An arginine stands out on a helix of our target, a Fido domain-containing protein from Mycobacteriaceae. Our starting design, a 74-residue minibinder, meets it with both its first and third helices, and a short tail reaches farther along the surface.

Here is the target: MTELPIGIDDLVEINRGVTGGIAHVTDRGSLESALARPFHTFDGAPLHPTVAGQAGALLEGIVAAHGFSDGNKRTAWIATKTYLRLQGFRPLKVRDVVAADFVEGVAMHQYRGAEVAVWIAENLFP

And here is the starting binder: MMTEQEVAREALRMFLRALHQLDEEAIERSKEEAKRYLKSRAPNIPEEVVDEIVDDVYDDELDFLKHWRRRPRD

Computed backbone of the complex, before any changes:
Amino acid sequence: MTELPIGIDDLVEINRGVTGGIAHVTDRGSLESALARPFHTFDGAPLHPTVAGQAGALLEGIVAAHGFSDGNKRTAWIATKTYLRLQGFRPLKVRDVVAADFVEGVAMHQYRGAEVAVWIAENLFP
Amino acid sequence: MMTEQEVAREALRMFLRALHQLDEEAIERSKEEAKRYLKSRAPNIPEEVVDEIVDDVYDDELDFLKHWRRRPRD
Repeated sequence: MTELPIGIDDLVEINRGVTGGIAHVTDRGSLESALARPFHTFDGAPLHPTVAGQAGALLEGIVAAHGFSDGNKRTAWIATKTYLRLQGFRPLKVRDVVAADFVEGVAMHQYRGAEVAVWIAENLFP
Repeated sequence: MMTEQEVAREALRMFLRALHQLDEEAIERSKEEAKRYLKSRAPNIPEEVVDEIVDDVYDDELDFLKHWRRRPRD
């Protein structure tokens, strides 16, 4: 497997922090798949050519994976912002209620197509 | 030498370790410790940039997590 900017150990560390305990991984395979989503290709070309698109794919992937017993949404949000920082960006601060509503909306499939990536581009980038 | 990205990653790790204490003063002490430590580890990065990265990681993540506590766990 290709080395990824953020790996499973990072997700476990984040989850342990946000739950205040021991991270209980319930589906490692789905989490590994989520971590790879930013770099998926189709017909030899990146599916997510922009960093915002990559971050959106990561967020959606971790939320959909449900790979922890608790804290999946919080883990996904922090991992997504961490990904942006590792790519050399400093995500803009978003009000806590706005961020929580966004992540809940992703979990409830309220966003279609590139809408998650667009939200990230519009709200986390200057 | 550390890059700014490596500083951000390490700051996050220090934040997550302090978060277990659920005590705002302990988290604030950890933030100040992270600043001192990462400045010594990354002398190639201006001190104010290290401060900004640590502030960004600690303050942004803490605000989000405080809000989330009002909800059932996911």

That arginine is the target's Arg85, which shares the site with other basic residues and with hydrophobic ones such as Ile14, Ile78 and Leu86. Every structure and binding effect we discuss is computed, and only experiments could confirm them. We compare each variant with the incumbent, the best design so far.

## Variant 1: H67E and D74N

With H67E and D74N, predicted affinity is far lower. In the starting binder, His67 rests on target Asp96 and Val97, while Asp74 pairs with target Arg74 and hydrogen-bonds to the backbone just before it. The variant cannot be placed reliably, so repulsion from target Asp96 and a lost salt bridge are only plausible explanations.

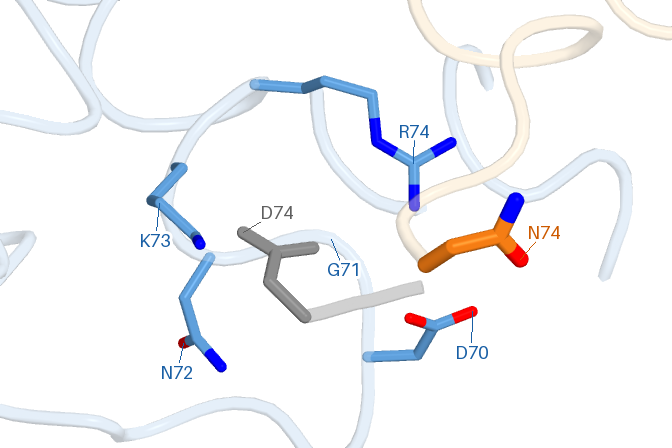
D74N is overlaid on the earlier pose, with the old side chain gray, the new one orange, and target Asp70 through Arg74 blue. Each close-up shows one of several predicted models, with close polar atoms joined by dashes; a bond that most other predictions lack is treated as absent in the text.

## Variant 2: V49E and R71E

V49E and R71E lower predicted affinity sharply. Binder Val49 only grazes target Arg90, but binder Arg71 forms a salt bridge with target Glu104. Reversing that charge could turn attraction into repulsion, though we have no dependable structure and cannot separate the mutations.

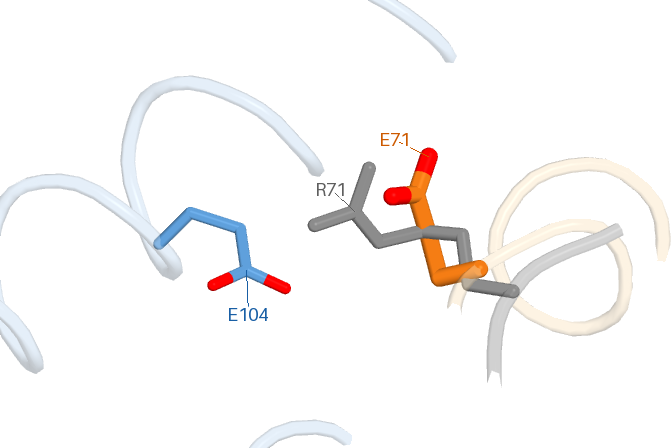
R71E is overlaid on the earlier pose beside target Glu104.

## Variant 3: E52Y and W68Q

Combining E52Y with W68Q gives much lower predicted affinity. Binder Glu52 ordinarily pairs with target Arg90, and binder Trp68 lies across target Lys73, Arg74, Ala100 and Glu104. The new arrangement is uncertain; losing either the charge or the broad ring could be responsible.

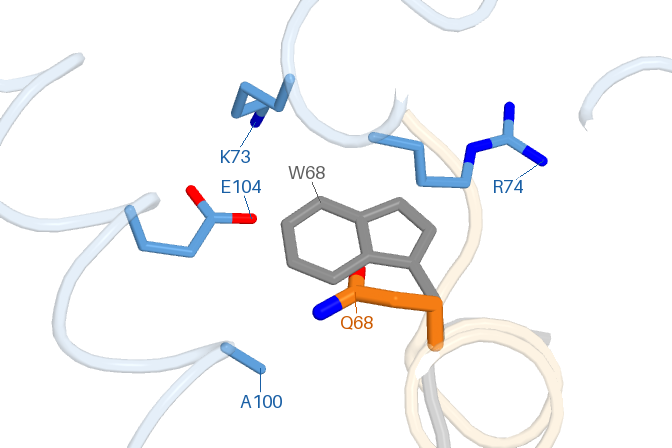
W68Q appears on the earlier pose among target Lys73, Arg74, Ala100 and Glu104.

## Variant 4: Q5W and I53E

For Q5W with I53E, predicted affinity is far lower. Binder Gln5 touches target Leu86 and Gly88, while binder Ile53 hardly reaches target Arg90. Tryptophan may crowd the interface, or glutamate may disturb the binder's own packing; no trustworthy pose emerges to tell us.

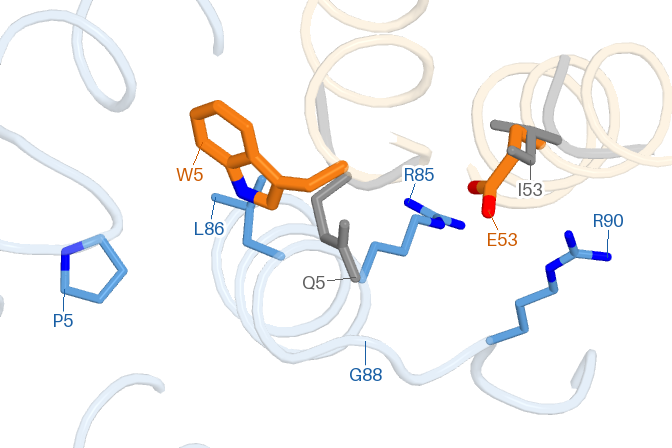
Q5W and I53E are superimposed on the earlier pose near target Leu86, Gly88 and Arg90.

## Variant 5: A8D and R73Y

A8D and R73Y send predicted affinity much lower. Binder Ala8 sits against target Arg85, and binder Arg73 pairs with target Asp70 while lying near the like charge of target Arg74. The variant's placement is unresolved. Partly burying an aspartate may be costly even beside an arginine, but the tail also loses a charge.

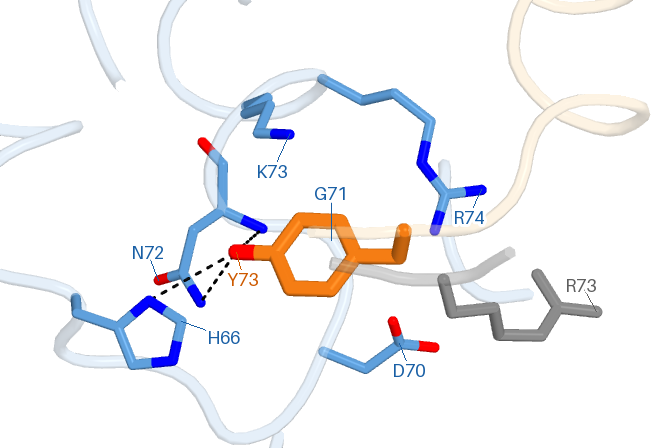
R73Y is shown with target His66 and Asp70 through Arg74.

## Variant 6: D74E

D74E alone lowers predicted affinity. Glutamate keeps the charge that binder Asp74 offers target Arg74, but adds a carbon. That length may spoil the hydrogen bonds to the backbone of target Gly71, Asn72 and Lys73, although the modelled complex is too uncertain to show it.

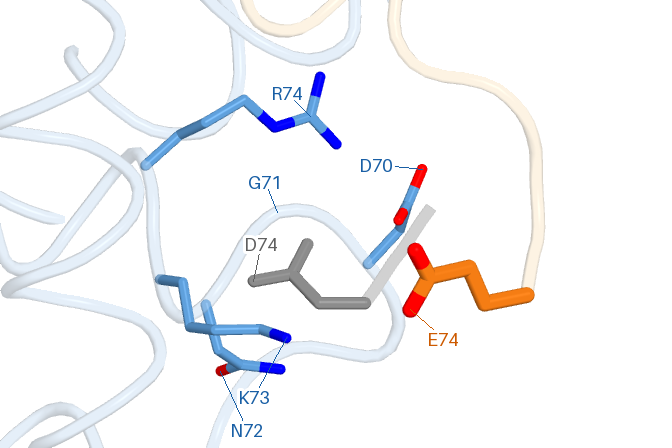
D74E is laid onto the earlier pose beside target Asp70 through Arg74.

## Variant 7: D74F

Predicted affinity is also lower with D74F. Phenylalanine can reproduce neither the aspartate's salt bridge nor its side-chain hydrogen bonds. We again lack a reliable pose, but both substitutions suggest that a short acid suits the end of this binder.

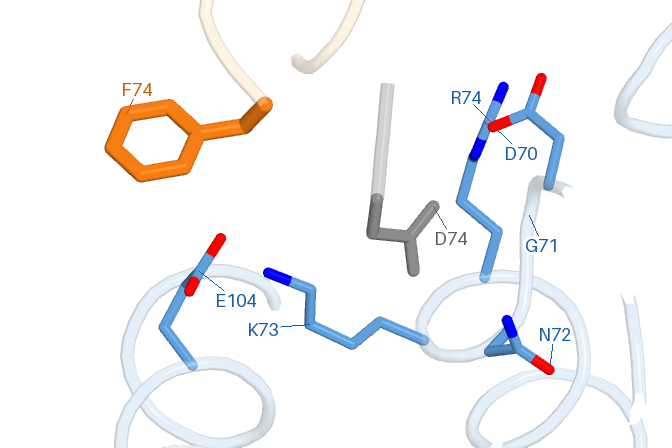
D74F is laid onto the earlier pose near target Asp70 through Arg74 and Glu104.

## Variant 8: A8I

With A8I, predicted affinity is far higher, and we have a new incumbent. Where alanine touches target Arg85, isoleucine also reaches target Leu86. The larger hydrocarbon probably fills space against the leucine and the arginine's nonpolar stem, which the earlier aspartate would do poorly. The gain comes even though binder Gln5 and Leu19 loosen from target Gly88 and Gly17, and binder Arg13 loses its bridge to target Asp10.

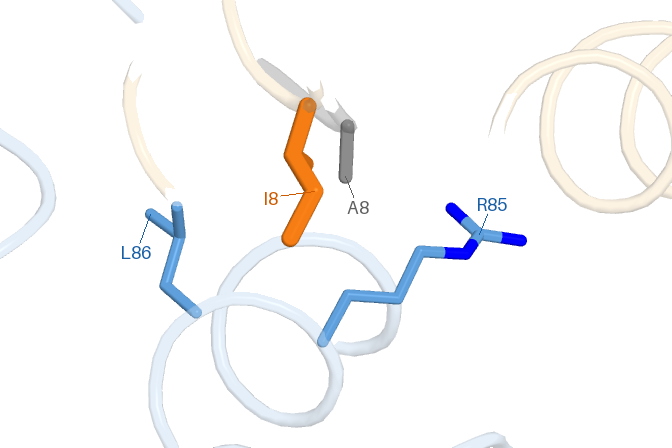
A8I is shown against target Arg85 and Leu86.

## Variant 9: R9L and H67P

R9L and H67P leave predicted affinity about the same. At binder position 9, leucine keeps contact with target Leu86 but gives up the bridge to Asp10 and the hydrogen bond to Pro5's backbone. Binder Pro67 retains target Asp96 but not Val97, and other third-helix packing thins. Binder Arg13 regains target Asp10, perhaps compensating. We keep the incumbent.

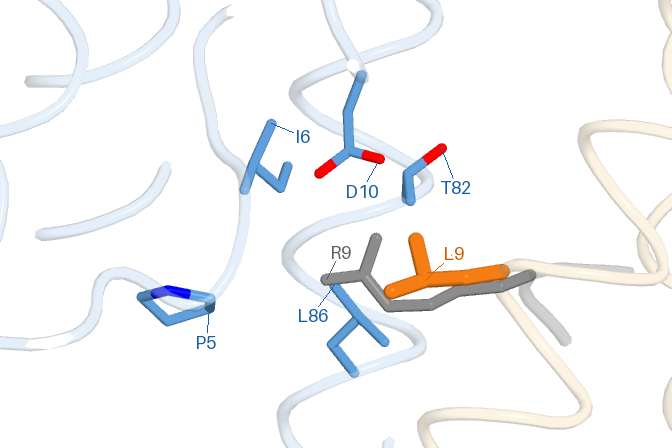
R9L is shown with target Pro5, Ile6, Asp10, Thr82 and Leu86.

## Variant 10: L16Q and W68I

L16Q plus W68I makes predicted affinity much lower. Binder Leu16 covers target Glu13, Ile14 and Gly17, and binder Trp68 leans on target Lys73 and Arg74. Making one polar and the other smaller plausibly weakens both helices' packing, though the new contacts cannot be established.

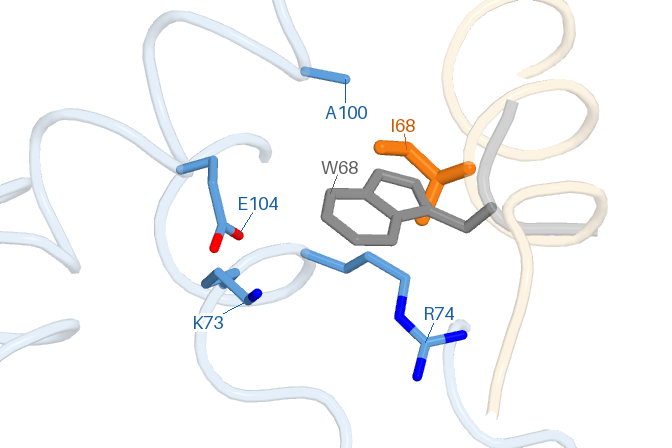
W68I appears among target Lys73, Arg74, Ala100 and Glu104.

## Variant 11: L19Q and F64M

Predicted affinity falls steeply with L19Q and F64M. Binder Leu19 only brushes target Gly17 and Val18, whereas binder Phe64 nestles among target Arg74, Trp77, Ala99 and Ala100. Flexible methionine may replace that flat ring poorly, but with paired mutations and no settled pose, this remains an inference.

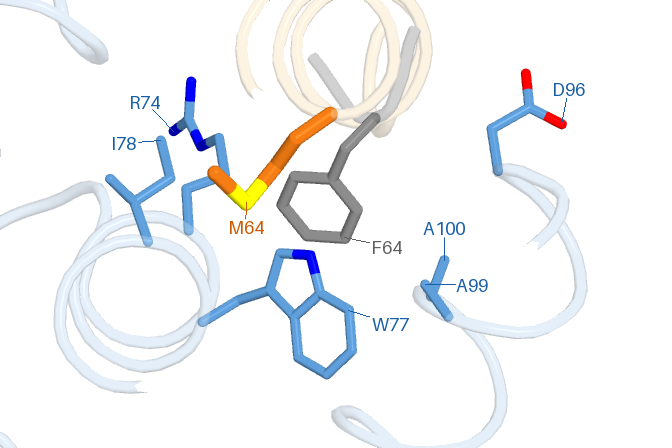
F64M is overlaid on the earlier pose near target Arg74, Trp77, Ala99 and Ala100.

## Variant 12: R9E and L12Y

R9E and L12Y together yield far lower predicted affinity. Binder Arg9 pairs with target Asp10, which glutamate would tend to repel. Binder Leu12 fits against target Ile14 and Thr82, where tyrosine may be too bulky. Either could explain why the variant finds no convincing placement.

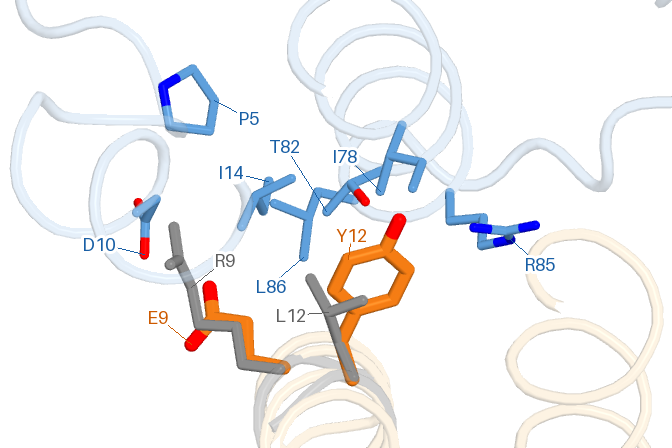
L12Y and R9E are superimposed on the earlier pose near target Pro5, Asp10, Ile14 and Thr82.

## Variant 13: E4R and E61D

E4R and E61D give higher predicted affinity, and both carry forward. Binder position 4 has no persistent target contact before or after. In the incumbent, binder Glu61 touches target Ile78 and bridges to Arg85; aspartate keeps both and adds a bridge to target Lys81. The shorter acid may sit better between these charges, though its contribution is not isolated.

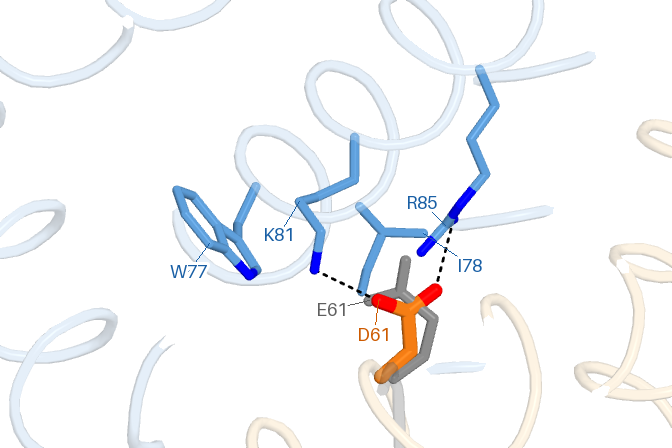
E61D is shown with target Trp77, Ile78, Lys81 and Arg85.

## Variant 14: D61N and H67K

After D61N and H67K, predicted affinity is essentially unchanged, so the incumbent stays. Binder Asn61 still touches target Ile78 but loses the bridges to Lys81 and Arg85. Binder Lys67 gives up target Val97 and gains a bridge to Asp96. An electrostatic loss and gain may be cancelling.

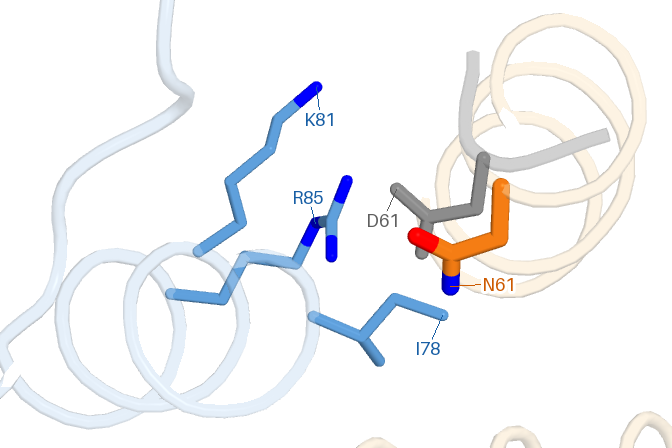
D61N appears beside target Ile78, Lys81 and Arg85.

## Variant 15: H67R and R73N

Predicted affinity is higher with H67R and R73N, and this variant becomes the incumbent. Binder Arg67 keeps histidine's contacts with target Asp96 and Val97 while adding a salt bridge to Asp96. Combining reach with charge may be the advantage, but we cannot exclude binder position 73, although neither residue there holds a lasting contact. Elsewhere, binder Arg4 gains a hydrogen bond to target Arg85's backbone, and binder Phe64 reaches target Asp96.

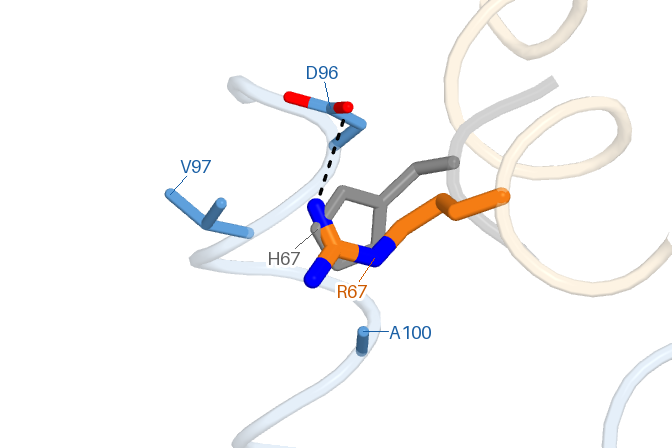
H67R is shown with target Asp96, Val97 and Ala100.

## Variant 16: Q5K and N73R

Q5K with N73R lowers predicted affinity. Binder Lys5 still touches target Leu86 but lacks glutamine's hydrogen bond to its backbone, and binder Arg4 loses its bond to target Arg85. Binder position 73 remains without a stable partner, so the lost bonds are the likelier cause, though unproven.

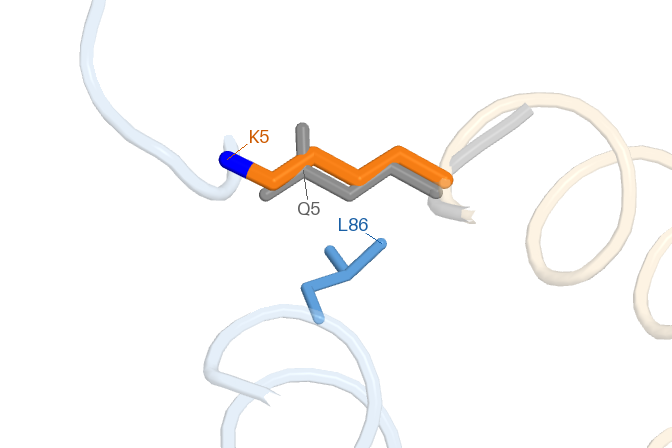
Q5K is shown beside target Leu86.

## Variant 17: V57I

On its own, V57I brings lower predicted affinity. Both side chains lie against target Arg85, but neighboring binder Asp56 switches its salt bridge from target Arg90 to Arg85 and loses a backbone hydrogen bond with the latter. The extra carbon may nudge this network into a less favorable arrangement.

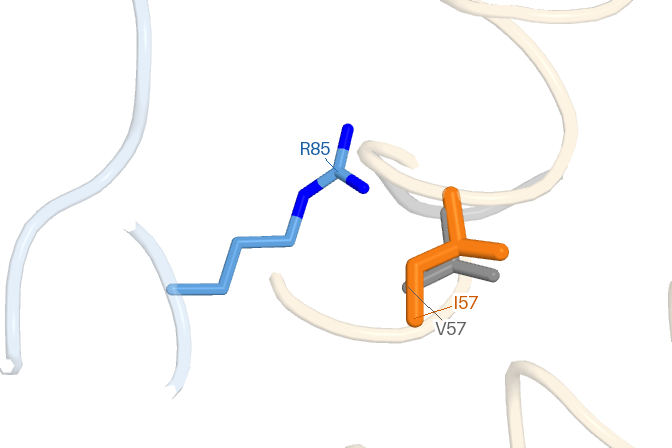
V57I appears against target Arg85.

## Variant 18: D63K

With D63K, predicted affinity is lower. You might expect lysine to pair with target Asp96, yet it merely touches it, as the aspartate does. Meanwhile, binder Asp56 trades target Arg90 for Arg85, binder Glu52 loses packing against target Arg90, and binder Asp61 loses a hydrogen bond to target Trp77. The cost may therefore be indirect.

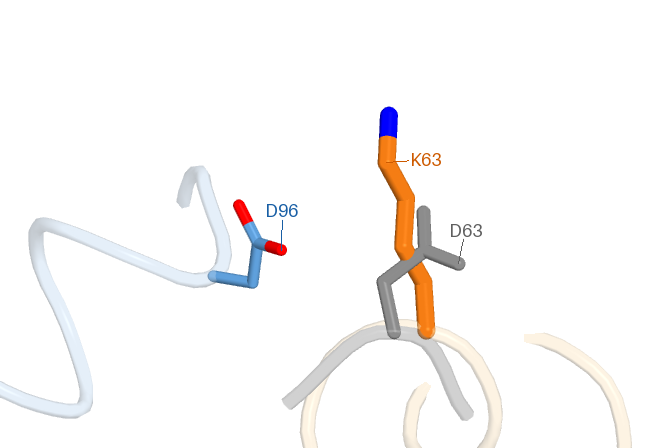
D63K is shown next to target Asp96.

## Variant 19: V57I and D74N

Pairing V57I with D74N leaves predicted affinity lower. Binder position 57 stays against target Arg85, while binder Asn74 loses the bridge to target Arg74 and only skims Phe68 and Ser69. Since V57I is unfavorable alone, we cannot assign the decline to that missing bridge.

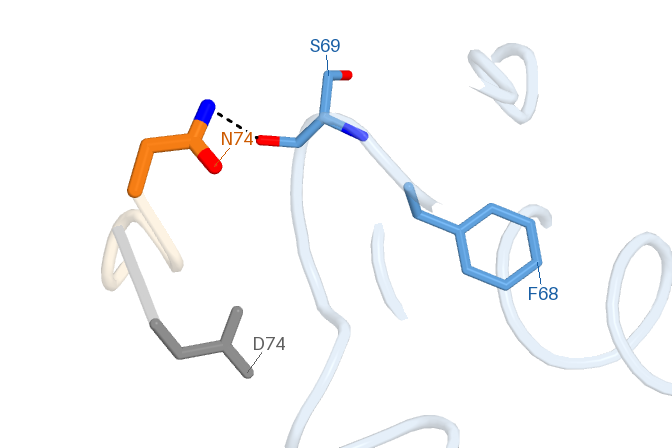
D74N is shown near target Phe68 and Ser69, with the old binder laid onto the new pose.

## What this target wants

The best design carries E4R, A8I, E61D, H67R and R73N. Its interface is confidently modelled, and its predicted affinity is far higher than at the start.

Here is its sequence: MMTRQEVIREALRMFLRALHQLDEEAIERSKEEAKRYLKSRAPNIPEEVVDEIVDDVYDDDLDFLKRWRRRPND

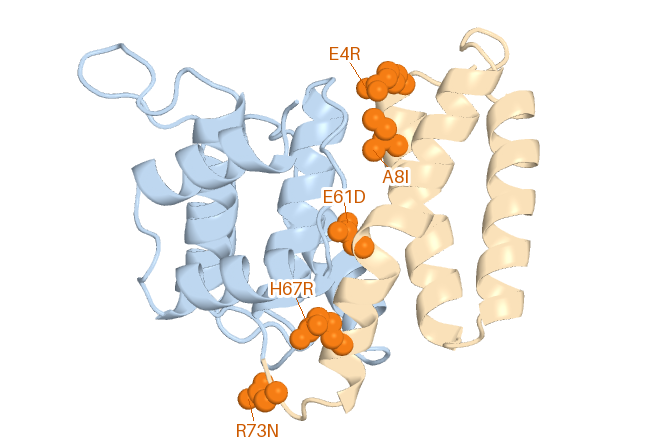
The final complex shows the target in pale blue and the binder in pale orange, with side chains that differ from the start as orange spheres.

On the binder's first helix, the predictions most clearly favor a hydrophobic isoleucine at position 8, against target Arg85 and Leu86. Binder Leu12 and Leu16 continue that packing over target Ile14, while binder Arg4 and Gln5 supply hydrogen bonds to the target's backbone.

On the third helix, they favor binder acids at 52, 56, 60 and 61 facing target Arg90, Arg85 and Lys81, and an arginine at 67 facing target Asp96. Aromatic side chains at binder positions 64 and 68 cover the surface around target Arg74, which also pairs with the tail's short acid, Asp74. Much of this rests on contacts and paired mutations, so individual contributions remain uncertain.

The predictions argue against enlarging binder Val57 to isoleucine, putting lysine at 63, or replacing Asp74 with something longer or aromatic. More tentatively, they discourage shrinking the aromatic anchors, making the hydrophobic contacts polar, or pointing acids at the target's acids.